Designing a Minibinder for Thiamine-Phosphate Synthase

The surface that our binder covers on thiamine-phosphate synthase is mostly helical, a patch of nonpolar side chains bordered by charged ones. The binder, 94 residues long, meets it with its third and fourth helices. All structures here are generated by computer, and their effects on binding are predicted rather than measured.

Target: MTANNFGLYLIITKPSFSYRKIAETAVKYNVQYLQLREKSLSDREILKAADEIMQVTNGTGTKFILNDRADLAFICGADGLHLGQDDISLCDAKKICGEKVFRFGLSTHNLEQVKEAVQLKPDYIGFGPIFTTPTKAKPDPVVGTEMIPEAVKLAGDIPVVAIGGIDGENLISVLDAGARNVCMVRYFMNSMHFETRVKETVKILNDYGICG

Starting binder: GDSSSSFFFSSEAQRRIKRFKRRLERSGINTEELLKLLEELMKSGDPEEVRRDLRRLRRLYRRLRREGGSEDIIDEFIELIIDLVRELAKKRKN

The two are predicted to dock like this:
Amino acid sequence: MTANNFGLYLIITKPSFSYRKIAETAVKYNVQYLQLREKSLSDREILKAADEIMQVTNGTGTKFILNDRADLAFICGADGLHLGQDDISLCDAKKICGEKVFRFGLSTHNLEQVKEAVQLKPDYIGFGPIFTTPTKAKPDPVVGTEMIPEAVKLAGDIPVVAIGGIDGENLISVLDAGARNVCMVRYFMNSMHFETRVKETVKILNDYGICG
Amino acid sequence: GDSSSSFFFSSEAQRRIKRFKRRLERSGINTEELLKLLEELMKSGDPEEVRRDLRRLRRLYRRLRREGGSEDIIDEFIELIIDLVRELAKKRKN
Repeated sequence: MTANNFGLYLIITKPSFSYRKIAETAVKYNVQYLQLREKSLSDREILKAADEIMQVTNGTGTKFILNDRADLAFICGADGLHLGQDDISLCDAKKICGEKVFRFGLSTHNLEQVKEAVQLKPDYIGFGPIFTTPTKAKPDPVVGTEMIPEAVKLAGDIPVVAIGGIDGENLISVLDAGARNVCMVRYFMNSMHFETRVKETVKILNDYGICG
Repeated sequence: GDSSSSFFFSSEAQRRIKRFKRRLERSGINTEELLKLLEELMKSGDPEEVRRDLRRLRRLYRRLRREGGSEDIIDEFIELIIDLVRELAKKRKN
């Protein structure tokens, strides 16, 4: 049984480019998931950013995912919601955002959490951090590439998104370990060459047989 | 949905709905559809009906925002929707 993999997962956090430009790039390169993760913005600012992104992504193959806030995801009409271990439960989030086409993702940081998450039947799970990363103030323990095969096996037909410390230097090792969906936050958001990096990453994923 | 289940917004939420209704009535904005919906939300009902009404409320919020409703009214609308959806998430037992 094979997961319905999608390749690149983009997360917007403290970007060096406008939200519109990032959304346009995601659509141009057929990126299936684009998440807004802005921990320092007010509710109004988050809703304005979401509106700007969705003006570009609505009607395309790119799904707009909001991080954390089921209430704001409902208000802006996001295509999905991503939930971490300390966020609202998926069960409770479905009371707010329970439409059939709405997508849910769950973070996992070890194999026990993967086992628990798959029982909730999310649309995808995140698995990491794969490598050390300064992205979070309070990072979870590194899981390493060696845990990817078992995470993918346990997930079955639920796509696994490898995340945490992945960049252009180590991407191949993540794919060689069996990951078919990847998220690289700092590699894209801290780069003057954002669009070029998206294009190159999608090309590498295509070389591994991943249809985006 | 299970139509034998009943959902009631709290007294605090109902008070906020009533306050927002009064604000809208004084604003001069054409809000007849919104006022009717706010009245429907204050009635007890099936949780699935409440979710449907909240989606209608969301559409009316987006329309008002696009049409340039005052910043104060838009902020109060956002706060109201947040309060209502959070209550729906909390009140489901089992």

The target's patch includes Leu47, Phe74, Ile75 and Ile96, with Arg44, Asp51, Arg69 and Asp71 nearby. Each variant is built on and compared with the reference, the best design so far.

1. If you try Glu71Phe in the starting binder, what outcome for binding do you anticipate? A predicted decline, so the reference stands. Glu71 forms a salt bridge with the target's Arg44, which phenylalanine only grazes. The missing charge pair probably contributes, though the binder's Arg58 and Tyr61 also lose contacts.

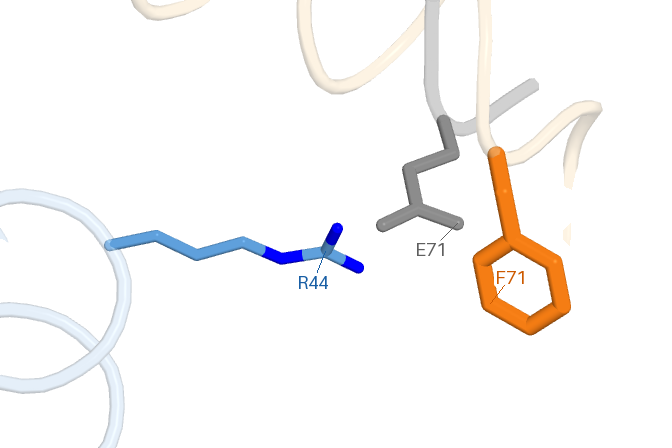
Glu71Phe beside target Arg44, with the old side chain gray, the new one orange and target residues blue. These views use one predicted model apiece and draw its polar contacts as dashes; the text goes by what most predictions agree on, which may be fewer bonds.

2. How would you rate Arg58Ala with Ile78Val for affinity: positive, negative or null? Positive, the prediction says, and this becomes the reference. Ala58 still rests on the target's Ile75 but gives up arginine's contacts with Phe74 and salt bridge to Glu99. Val78 only brushes the target's Leu47, where isoleucine packs. Smaller side chains may let the helices settle differently, since the binder's Arg51, Arg55 and Arg62 gain contacts, but neither edit can be credited alone.

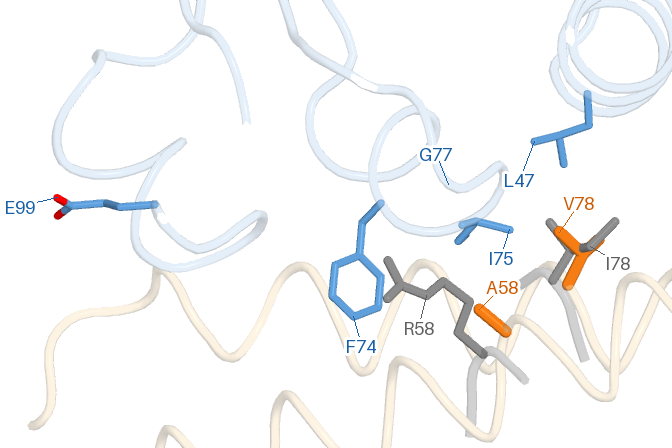
Arg58Ala and Ile78Val with target Leu47, Phe74, Ile75 and Glu99.

3. In terms of binding, is Leu54Phe an improvement or a regression? A large predicted regression. Leu54 lies against the target's Phe74, whereas the variant cannot be placed reliably on the target at all. There are no new contacts to interpret, but a rigid ring may not fit the space that leucine fills.

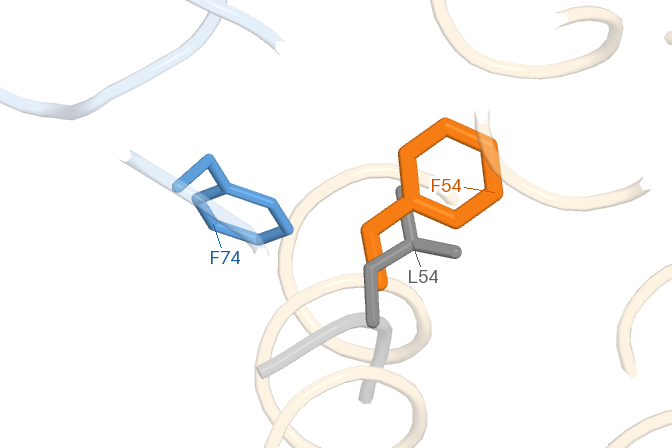
Leu54Phe beside target Phe74.

4. Would Ile82Trp tighten or loosen the grip on the target? Loosen it greatly, by prediction. Ile82, on the fourth helix, nestles against the target's Leu72 and Ile75. Tryptophan trades Leu72 for Asp43 and a hydrogen bond to Asp71, while on the third helix the binder's Arg51 loses much of its hold. Bulk in one place seems to disturb the fit in another.

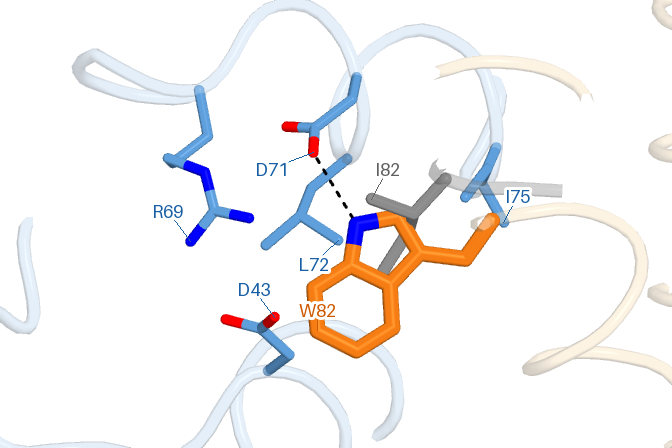
Ile82Trp among target Asp43, Asp71, Leu72 and Ile75.

5. Is Ile82Tyr with Leu88Val likely to gain or lose affinity? It is expected to lose a great deal. Tyr82 keeps isoleucine's partners, the target's Leu72 and Ile75, but the shorter Val88 leaves the target's Ile96 and scarcely reaches Lys95. The binder's Arg51 again sheds contacts. This fits the idea that position 82 dislikes aromatic rings, although the valine may share the blame.

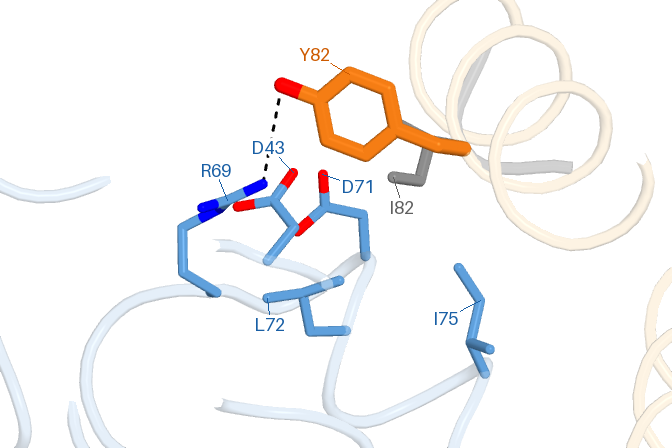
Ile82Tyr among target Asp71, Leu72 and Ile75.

6. What would you anticipate from Arg55Phe together with Arg65Asp? A decline in computed binding. Phe55 still leans on the target's Phe74, but its ring cannot donate arginine's hydrogen bond to the Cys97 backbone. Asp65 exchanges the target's Leu47 and Asp51 for salt bridges with Arg44 and Lys48. These new charge pairs apparently fail to offset the combined losses.

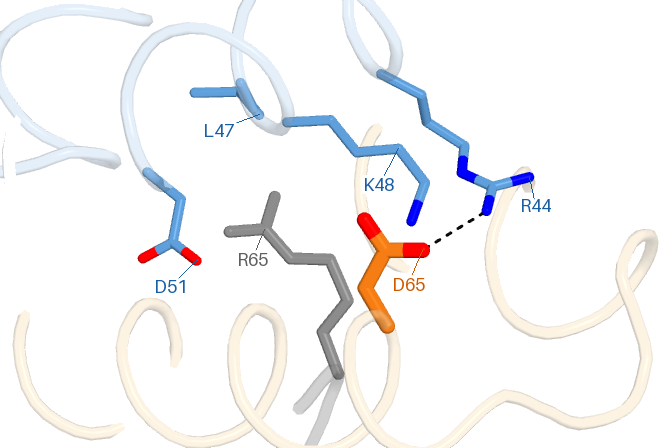
Arg65Asp facing target Arg44, Leu47, Lys48 and Asp51.

7. Is Arg51Ile positive, negative or null for affinity? Strongly negative, as modelled. From the third helix, Arg51 lies along the target's Phe74 and Gly98 and hydrogen bonds to the backbone of Lys95 and Ile96. Isoleucine merely skims Phe74 and Lys95. Backbone carbonyls welcome a long hydrogen-bond donor, which likely explains why a short nonpolar replacement does so poorly.

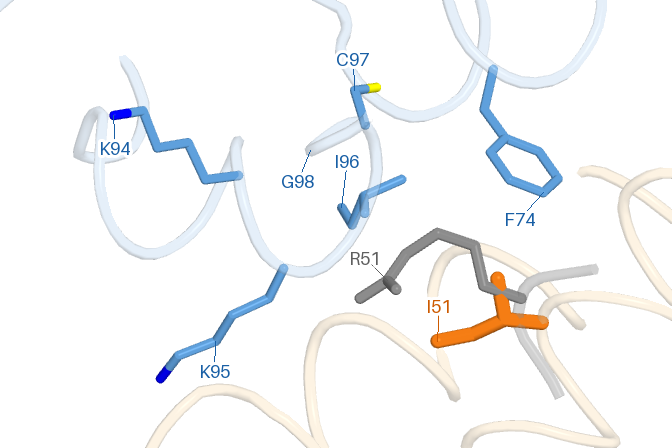
Arg51Ile near target Phe74, Lys95, Ile96 and Gly98.

8. Is Leu54Gln with Val85Glu an improvement or a regression over the reference? A severe regression in predicted binding, with no dependable bound arrangement. In the reference, both residues touch the target's Phe74, and Val85 also meets its Asp71 and Ile96. Burying polar groups is costly, especially an acid beside another acid, so either edit could be responsible.

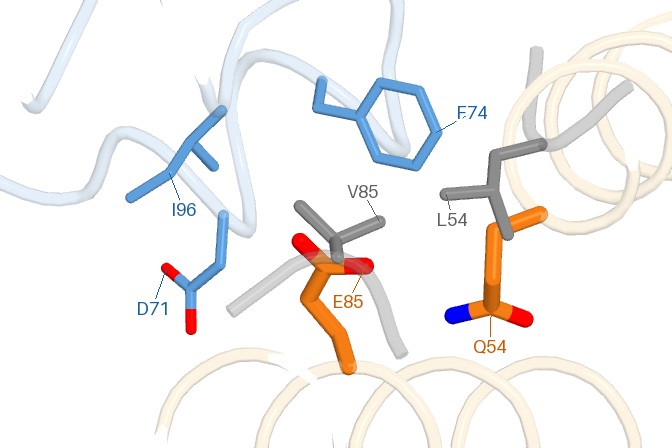
Leu54Gln and Val85Glu around target Asp71, Phe74 and Ile96.

9. Does Arg62His tighten or loosen the grip? It loosens the modelled grip sharply. Arg62, on the third helix, hydrogen bonds to the target's Ile75 backbone and touches Cys76. Histidine bonds instead to Asp51 and the Cys76 backbone. Arginine's reach or charge may matter, but these contacts do not explain so large a drop.

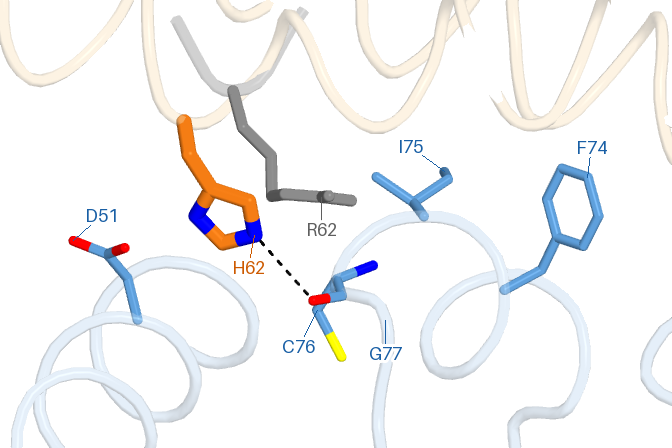
Arg62His with target Asp51, Ile75 and Cys76.

10. Should Leu88Tyr gain or lose affinity for the target? It is predicted to lose affinity. Tyrosine preserves leucine's packing against the target's Ile96 and adds a hydrogen bond to the Lys95 backbone. However, the binder's Arg51 loses its own bond to that backbone, and its Val85 slips off Ile96. The new bond may simply come at the expense of existing interactions.

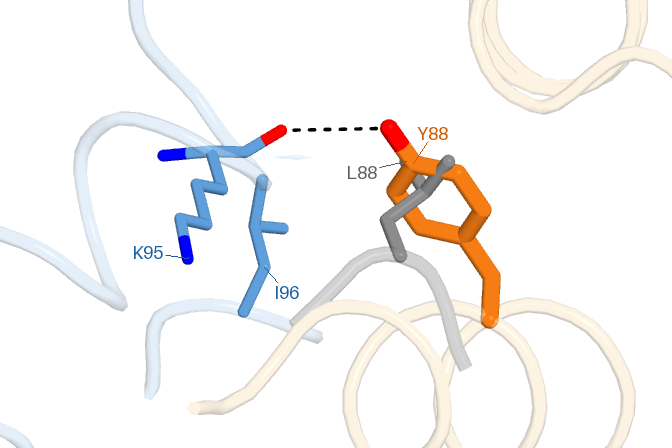
Leu88Tyr beside target Lys95 and Ile96.

11. If you try Arg86Trp, what do you expect for binding? A predicted improvement, and the edit joins the reference. Arg86, on the fourth helix, pairs with the target's Asp71 but sits close to the like charge of Arg69. Tryptophan hydrogen bonds to Asp71 and spreads its ring over that residue and the target's Ile88 and Ile96. The gain plausibly comes from relieving repulsion and covering nonpolar surface while keeping a polar link.

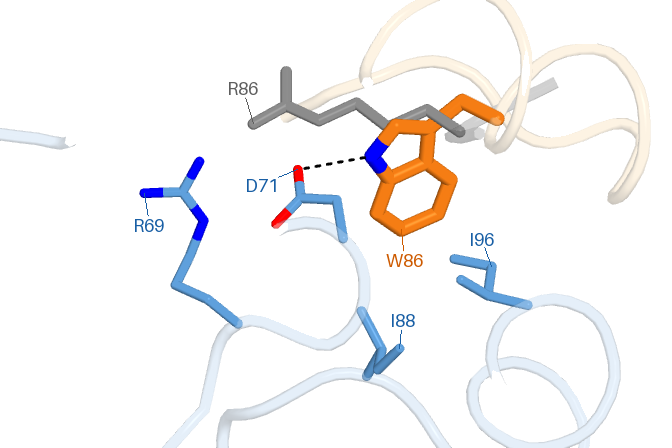
Arg86Trp among target Arg69, Asp71, Ile88 and Ile96.

12. How do you rate Lys93Asn for affinity? Null, most likely, according to the prediction, so we keep the reference. This position lies in a binder loop, where neither lysine nor asparagine makes lasting contact with the target.

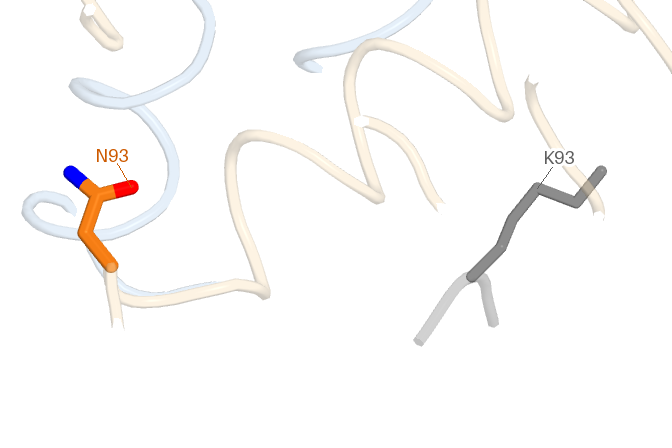
Lys93Asn, with the old binder laid onto the new pose and no target residue near enough to draw.

13. Is Ala13Met an improvement or a regression in binding? Neither; it is predicted to perform on par and is not kept. Position 13 belongs to the binder's first helix, away from the interface, and methionine engages the target no more than alanine does.

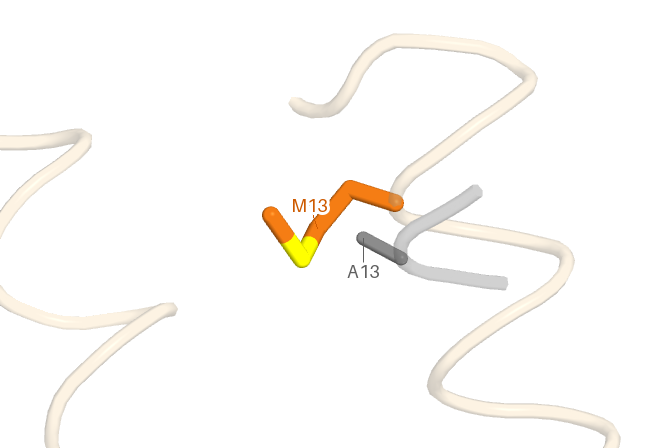
Ala13Met, with no target residue close enough to show.

14. Would Arg65Leu with Ile81Leu tighten or loosen the grip? Neither, as computed, and the reference stays. Leu65 retains arginine's contact with the target's Lys48 and adds Leu47, while Leu81 keeps the target's Ile75 but lets go of Phe74. The edits may each be harmless, or their effects may cancel.

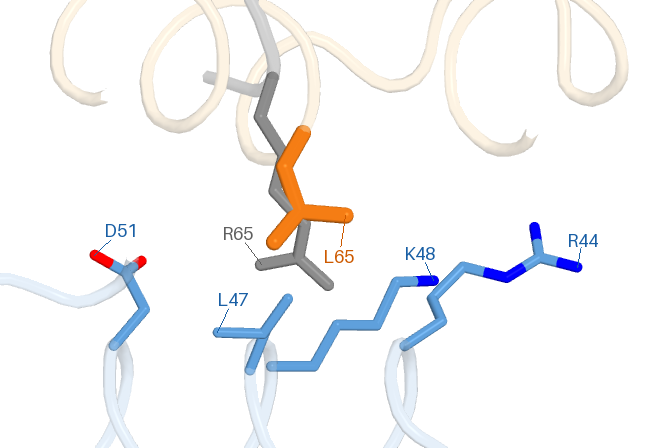
Arg65Leu facing target Leu47 and Lys48.

15. Is Arg65Ile with Val85Trp likely to gain or lose affinity? A heavy loss is predicted. Ile65 leaves the target's Lys48 and finds no stable partner. Trp85 adds the target's Ala70 and Ile88 to valine's contacts, yet the binder's Arg51 and Arg62 lose their hydrogen bonds to the target's backbone. The large ring may prop the interface apart, though its effect is not isolated here.

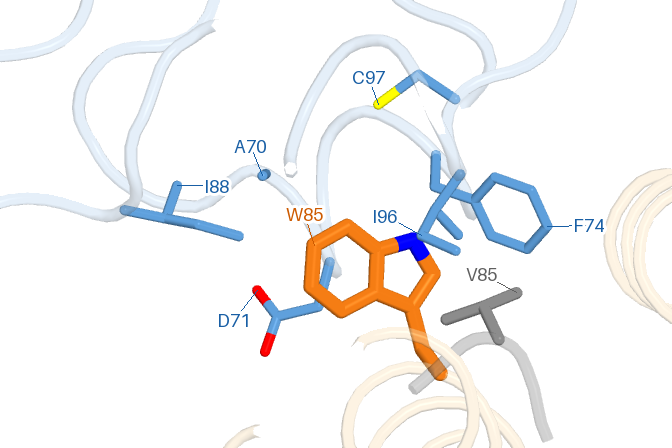
Val85Trp among target Ala70, Asp71, Phe74, Ile88 and Ile96.

16. What outcome would you anticipate from Leu54Trp with Arg65Lys? A steep decline in predicted binding. Trp54 stays on the target's Phe74 and bonds to the Ile96 backbone, while Lys65 swaps contact with the target's Lys48 for a salt bridge to Asp51. Meanwhile, the binder's Arg51 and Arg62 again lose their bonds to the target's backbone. Crowding at position 54 is a reasonable suspect, since phenylalanine alone also fares badly there.

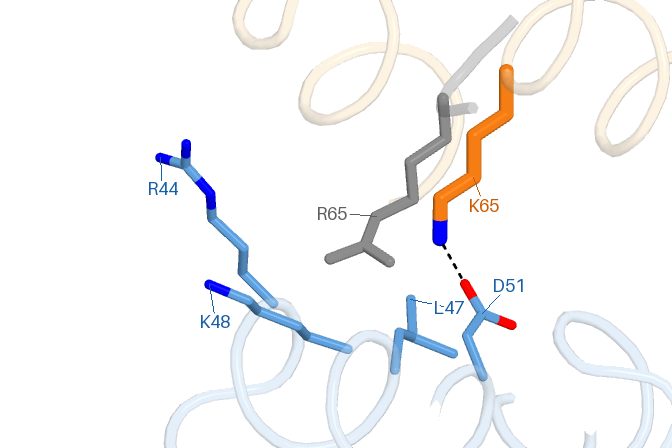
Arg65Lys facing target Lys48 and Asp51.

The best design overall carries Arg58Ala, Ile78Val and Arg86Trp. It is predicted to bind far better than the start, and its interface is modelled with confidence.

Final binder: GDSSSSFFFSSEAQRRIKRFKRRLERSGINTEELLKLLEELMKSGDPEEVRRDLRRLARLYRRLRREGGSEDIIDEFVELIIDLVWELAKKRKN

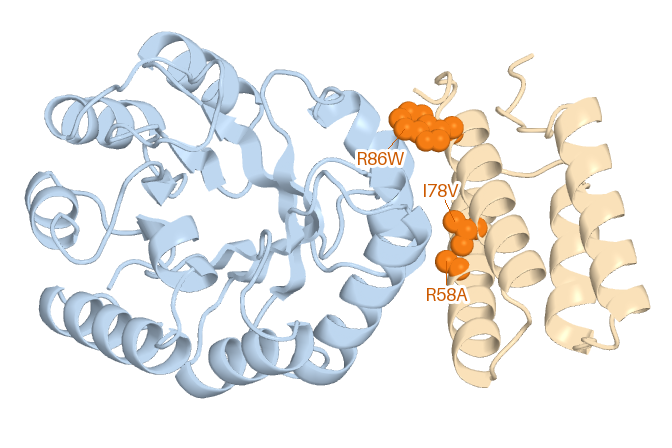
The final complex, with the target pale blue, the binder pale orange and side chains that differ from the start as orange spheres.

So what does this target want from a binder? The predictions favor modest aliphatic side chains at the center, with binder Leu54, Ile82 and Val85 covering the target's Leu72, Phe74, Ile75 and Ile96, and the small Ala58 and Val78 together alongside. They favor tryptophan at binder position 86, where it can both pack and hydrogen bond. Around this core, they favor binder Arg51, Arg55 and Arg62 reaching the target's backbone, and an acid at binder position 71 facing the target's Arg44. They argue against aromatic rings at binder positions 54, 82 and 88 and, on the evidence of paired edits only, against bulk at 85 or polar groups at 54 and 85. Above all, they discourage buying a new local contact at the cost of the arginines' hold on the target's backbone.